User: What does the starting design look like, and how does it sit on its target, bacterial 7,8-dihydroneopterin aldolase?

Target: MRARRGADGGPGYRGAVTVTVELYGLEVAGAHGVEEEERRRPQPFLYDLWLEVPDAATSDRLEATVDYRDVVSCVQEVSAGRQFQLLEAMAAAVADALVDGFELEAARVRVRKPSVRLEASVEWTAATVERRRP

Starting 73-residue minibinder: EIERIEKRIKFLKSLRKSLKKIAAILMEQAANAPPDEQEELWKANREVMSVVFKVGKKLRKAKRKLKRAKKKQ

Reply: The binder's second helix lies along the target, placing Met49, Val52 and Phe53 against target Glu77. Binder Arg60 forms a salt bridge with that glutamate, as do Arg16 and Lys20 from the first helix. All structures and outcomes here are computed predictions, with no measured affinities behind them.

User: Binder Phe53 rests against target Glu77, Val78 and Ala97. Hypothetically, would p.Phe53His make binding worse or better?

Reply: Worse, by prediction. Histidine keeps target Glu77 and Val78 but loses Ala97. Its smaller, more polar ring probably covers this nonpolar patch less well.

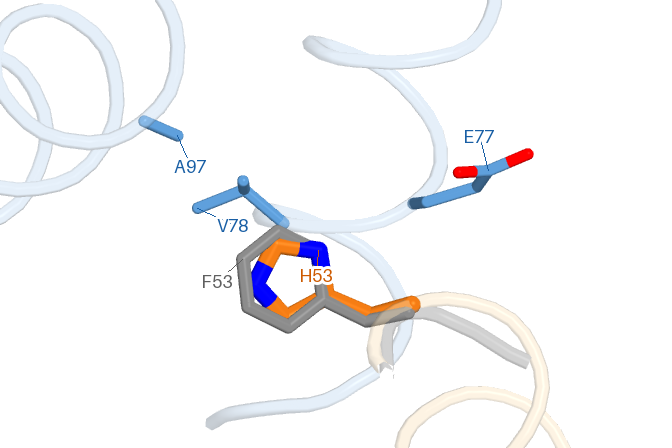
The p.Phe53His mutation beside target Glu77, Val78 and Ala97, with the old side chain gray, the new one orange and target residues blue. Only one of the repeated predictions is pictured each time, with dashes for its possible hydrogen bonds; the text follows the consensus of the predictions, so the two can differ.

User: Binder Met49 touches target Glu77 and Ala80, while Arg64 hydrogen-bonds to the target backbone at Asp100 and Gly101. Does p.Met49Leu/p.Arg64Tyr impair binding?

Reply: Yes, predicted binding is severely impaired, and no reliable pose emerges. Branched leucine may fit poorly, or tyrosine may be too bulky; this trial cannot separate them.

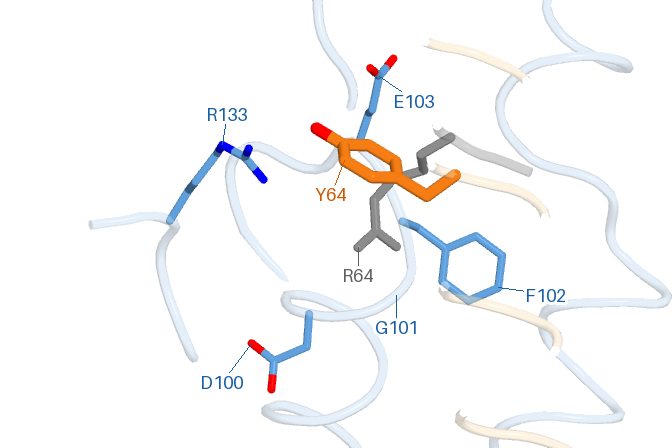
The p.Arg64Tyr mutation near target Asp100, Gly101, Phe102 and Glu103.

User: Binder Lys20 forms a salt bridge with target Glu77. What would you anticipate from p.Lys20Arg?

Reply: A predicted improvement, making this the best design so far. Arginine keeps the bridge and adds hydrogen bonds to target Gln76 and the Ser73 backbone, plausibly because its broad guanidinium group can serve several partners.

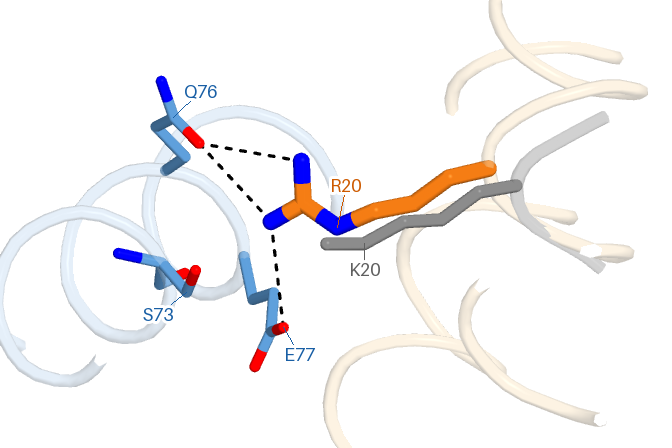
The p.Lys20Arg mutation with target Ser73, Gln76 and Glu77.

User: Binder Arg16 and Arg60 both pair with target Glu77, and Arg60 also contacts target Cys74, Gly101 and Phe102. Is p.Arg16Tyr/p.Arg60Phe favourable or unfavourable?

Reply: Strongly unfavourable in the model, which cannot place the binder with confidence. Removing positive charge from this acidic region is a likely cause, though neither mutation is isolated.

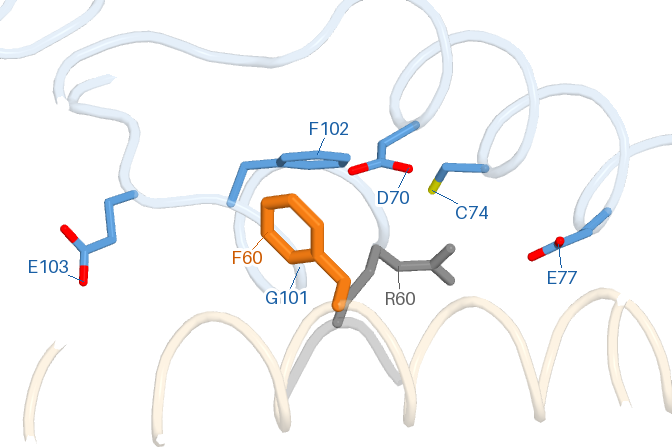
The p.Arg60Phe mutation, overlaid on the earlier pose, near target Asp70, Cys74, Glu77 and Phe102.

User: Back to binder Phe53, on target Glu77, Val78 and Ala97. Is the p.Phe53Thr variant a stronger binder?

Reply: No, it is predicted to be much weaker, with no dependable pose. Threonine is probably too short and polar to replace the ring.

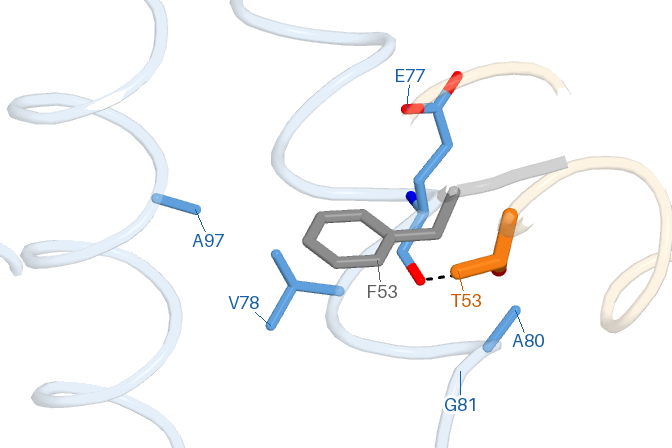
The p.Phe53Thr mutation near target Glu77, Val78 and Ala97.

User: Binder Arg46 lies against target Gly81, Arg82 and Gln83. Would p.Arg46Glu make binding worse or better?

Reply: Much worse, as computed, leaving the binder's placement uncertain. An acid near target Arg82 might seem attractive, but arginine's long packing surface may matter more.

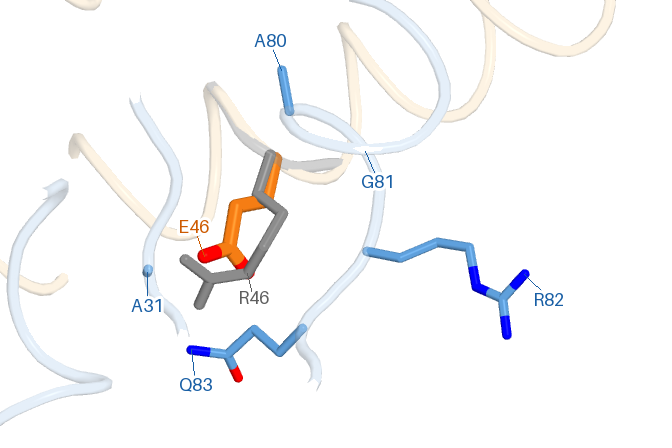
The p.Arg46Glu mutation, overlaid on the earlier pose, by target Gly81, Arg82 and Gln83.

User: Binder Arg60 bridges to target Glu77 and touches Cys74, Gly101 and Phe102. Does p.Arg60Ser impair binding?

Reply: Yes, the predicted loss is large, and no convincing pose remains. Serine offers neither the charge nor the reach that this site seems to need.

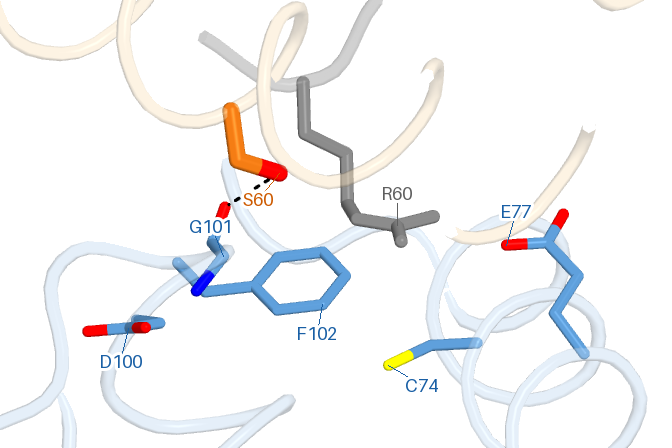
The p.Arg60Ser mutation near target Cys74, Glu77, Gly101 and Phe102.

User: Binder Lys67 hydrogen-bonds to the backbone of target Glu63. What outcome would you expect from p.Lys67Arg?

Reply: Essentially no change in predicted binding, so Lys67 stays. Arginine trades that hydrogen bond for a salt bridge with target Glu103, apparently an even exchange.

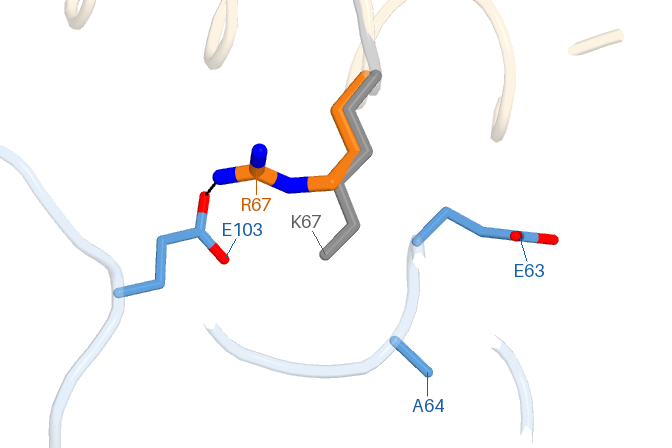
The p.Lys67Arg mutation with target Glu63, Ala64 and Glu103.

User: Binder Arg46 covers target Gly81, Arg82 and Gln83, while Lys57 only grazes target Asp100. Is p.Arg46Gln/p.Lys57Arg favourable or unfavourable?

Reply: Unfavourable, the prediction says. Arg57 gains a salt bridge with target Asp100, but Gln46 loses target Gln83, and binder Arg20 releases the target Ser73 backbone. The losses may outweigh the bridge, though neither mutation can be blamed alone.

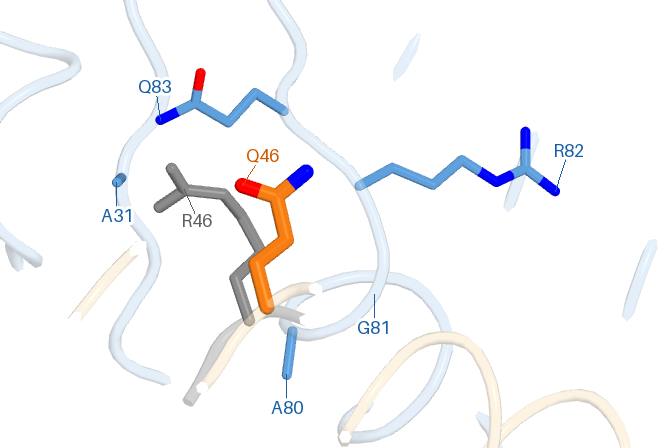
The p.Arg46Gln mutation beside target Gly81, Arg82 and Gln83.

User: With binder Phe53 on target Glu77, Val78 and Ala97, does p.Phe53Val give a stronger binder?

Reply: No, a far weaker one is predicted, without a trustworthy pose. Valine is nonpolar but small, so together with histidine and threonine it suggests that this patch needs a large hydrophobic side chain.

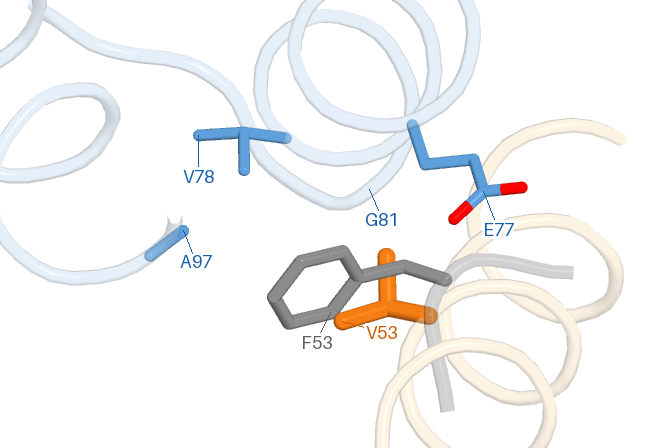
The p.Phe53Val mutation near target Glu77, Val78 and Ala97.

User: Would p.Arg46Lys, where the binder meets target Gly81, Arg82 and Gln83, make binding worse or better?

Reply: Far worse in the prediction, with no settled pose. Positive charge alone seems insufficient, and arginine's flat tip may be what suits this surface. The contacts do not explain why the glutamine variant holds a pose when this one does not.

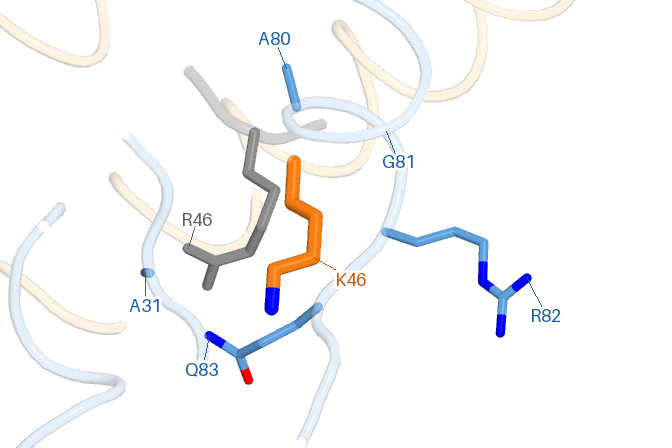
The p.Arg46Lys mutation by target Gly81, Arg82 and Gln83.

User: Binder Val52 leans on target Glu77. Does p.Val52Gly impair binding?

Reply: Yes, modelled binding drops sharply and the pose becomes unreliable. Glycine removes the packing side chain and may also loosen the binder's helix.

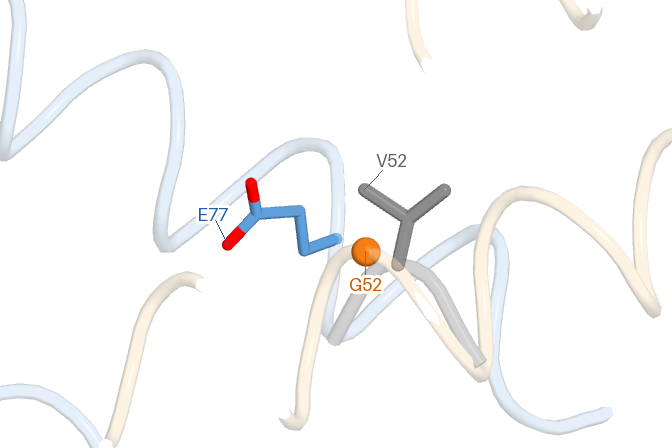
The p.Val52Gly mutation next to target Glu77.

User: Binder Val52 contacts target Glu77, and Lys67 binds the target Glu63 backbone. What would you anticipate from p.Val52Leu/p.Lys67Arg?

Reply: A steep predicted decline. Leu52 hardly reaches target Glu77, and binder Arg16 loses its bridge there. Binder Arg20 gives up target Gln76 and shifts its bond to Ser73, while binder Arg64 and Arg67 pair with target Glu103. Since p.Lys67Arg alone looks neutral, leucine is the likelier cause, perhaps fitting poorly where compact valine sits well.

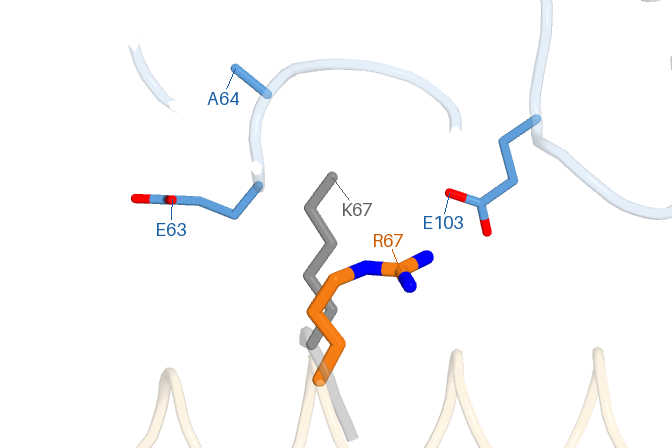
The p.Lys67Arg mutation near target Glu63, Ala64 and Glu103.

User: Binder Arg46 sits on target Gly81, Arg82 and Gln83, and binder Lys63 pairs with target Asp70. Is p.Arg46Asn/p.Lys63Ala favourable or unfavourable?

Reply: Very unfavourable, as modelled, with no credible pose. Short asparagine fits the pattern of poor Arg46 substitutes, but the loss of lysine's salt bridge could also contribute.

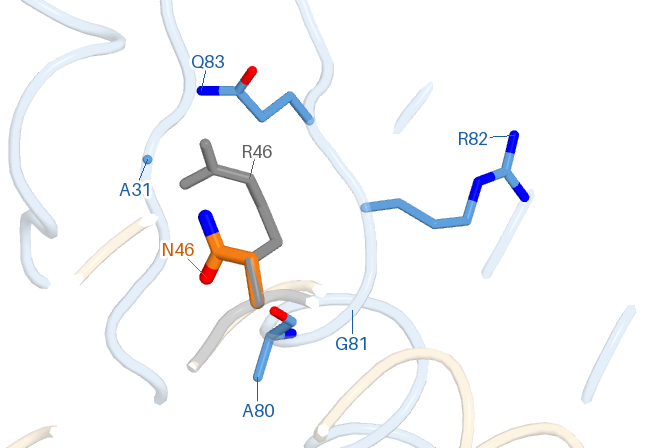
The p.Arg46Asn mutation, overlaid on the earlier pose, near target Gly81, Arg82 and Gln83.

User: Binder Lys57 just brushes target Asp100. Is the p.Lys57Met variant a stronger binder?

Reply: Yes, it is predicted to be much stronger, and joins Arg20 in the best design so far. Methionine settles against target Ala97, Asp100 and Gly101, probably extending the hydrophobic contact made by binder Phe53. Binder Arg60 gains a bridge to target Asp70 as Lys63 loses its own, and Lys67 gains one to target Glu103. Binder Arg20 loses its hydrogen bonds to target Ser73 and Gln76.

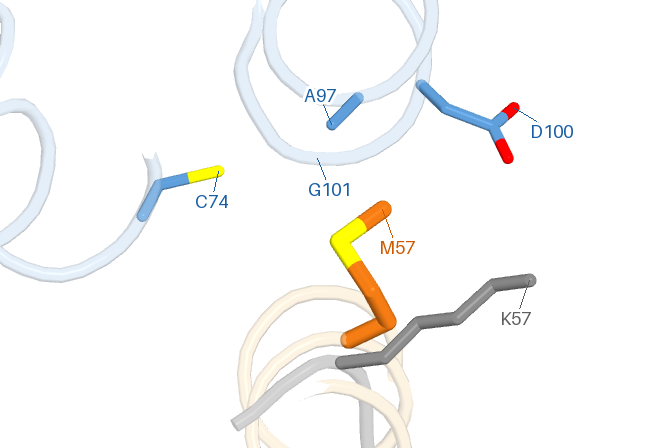
The p.Lys57Met mutation with target Cys74, Ala97, Asp100 and Gly101.

User: Binder Arg60 now bridges target Asp70 and Glu77 while touching Cys74, Gly101 and Phe102. Would p.Arg60Glu make binding worse or better?

Reply: Much worse, computationally, and no clear pose survives. Glutamate would face target acids that likely repel it. As with serine and phenylalanine, the long positive side chain is gone.

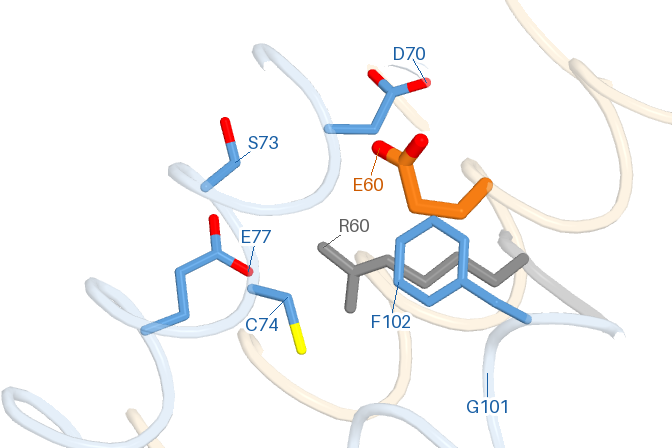
The p.Arg60Glu mutation near target Asp70, Cys74 and Glu77.

User: Binder Gln38 has no lasting target contact. Binder Arg64 hydrogen-bonds to the target backbone at Asp100 and Gly101, and rests on Gly101 and Glu103. Does p.Gln38Glu/p.Arg64Ile impair binding?

Reply: No, it improves predicted binding, and both mutations enter the best design so far. Glu38 packs against target Arg41 and forms a salt bridge with it, while Ile64 lies on target Phe102 and Glu103. Binder Trp42 loses touch with target Arg40 and Arg41. The charge pair, the nonpolar contact or both could explain the gain.

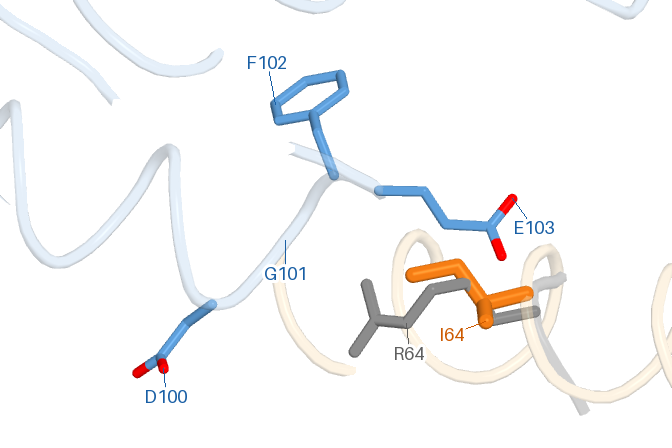
The p.Arg64Ile mutation beside target Asp100, Gly101, Phe102 and Glu103.

User: Binder Ile64 touches target Phe102 and Glu103, and Lys67 binds the target Glu63 backbone and bridges to Glu103. What would you expect from p.Ile64Asn/p.Lys67Arg?

Reply: Essentially no predicted change, so neither is kept. Asn64 hydrogen-bonds to the target Gly101 backbone and touches Glu103, Arg67 keeps only the Glu103 bridge, and binder Lys61 gains a bridge to target Asp100. Polar contacts may compensate for the lost packing on target Phe102.

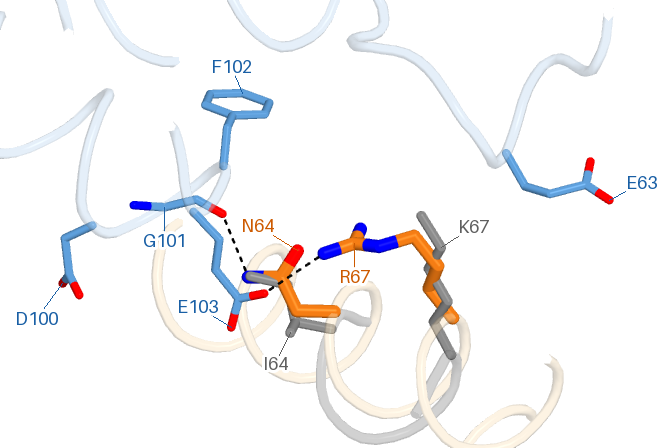
The p.Ile64Asn/p.Lys67Arg mutations with target Glu63, Gly101, Phe102 and Glu103.

User: Which design is best overall?

Reply: The one carrying p.Lys20Arg/p.Gln38Glu/p.Lys57Met/p.Arg64Ile. It is predicted to bind far better than the starting design, with a confidently modelled interface.

Final sequence: EIERIEKRIKFLKSLRKSLRKIAAILMEQAANAPPDEEEELWKANREVMSVVFKVGMKLRKAKIKLKRAKKKQ

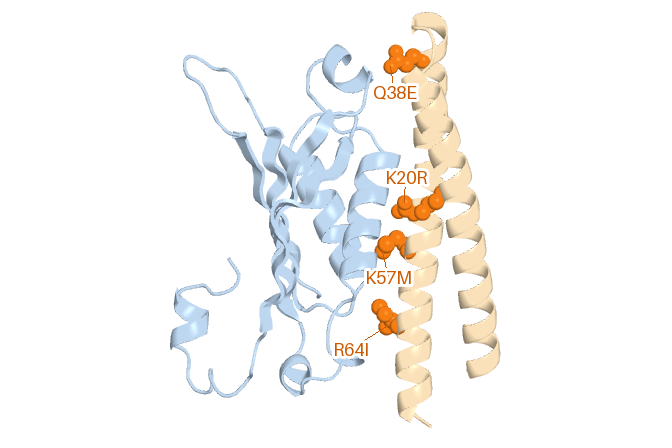
The final complex, with the target pale blue, the binder pale orange and side chains that differ from the start as orange spheres.

User: What does this target want from a binder?

Reply: The predictions favour hydrophobic packing flanked by matched charges. Binder position 53 suits a large nonpolar ring over target Val78 and Ala97, position 57 a methionine reaching target Ala97 and Gly101, and position 52 a compact valine against target Glu77. Binder Met49 also packs there, though its role is not isolated.

Arginines at binder positions 16, 20 and 60 surround target Glu77, with Arg16 and Arg60 also reaching target Asp70. Position 46 prefers arginine along target Gly81, Arg82 and Gln83, apparently for its shape. At the edges, binder Glu38 complements target Arg41, while Lys67 and Arg68 pair with target Glu103. Binder position 64 accommodates isoleucine or asparagine, and position 67 lysine or arginine.

The predictions argue against shrinking binder Phe53 or making it polar, putting glycine or leucine at 52, removing the positive charge at 60, and replacing Arg46, even with lysine.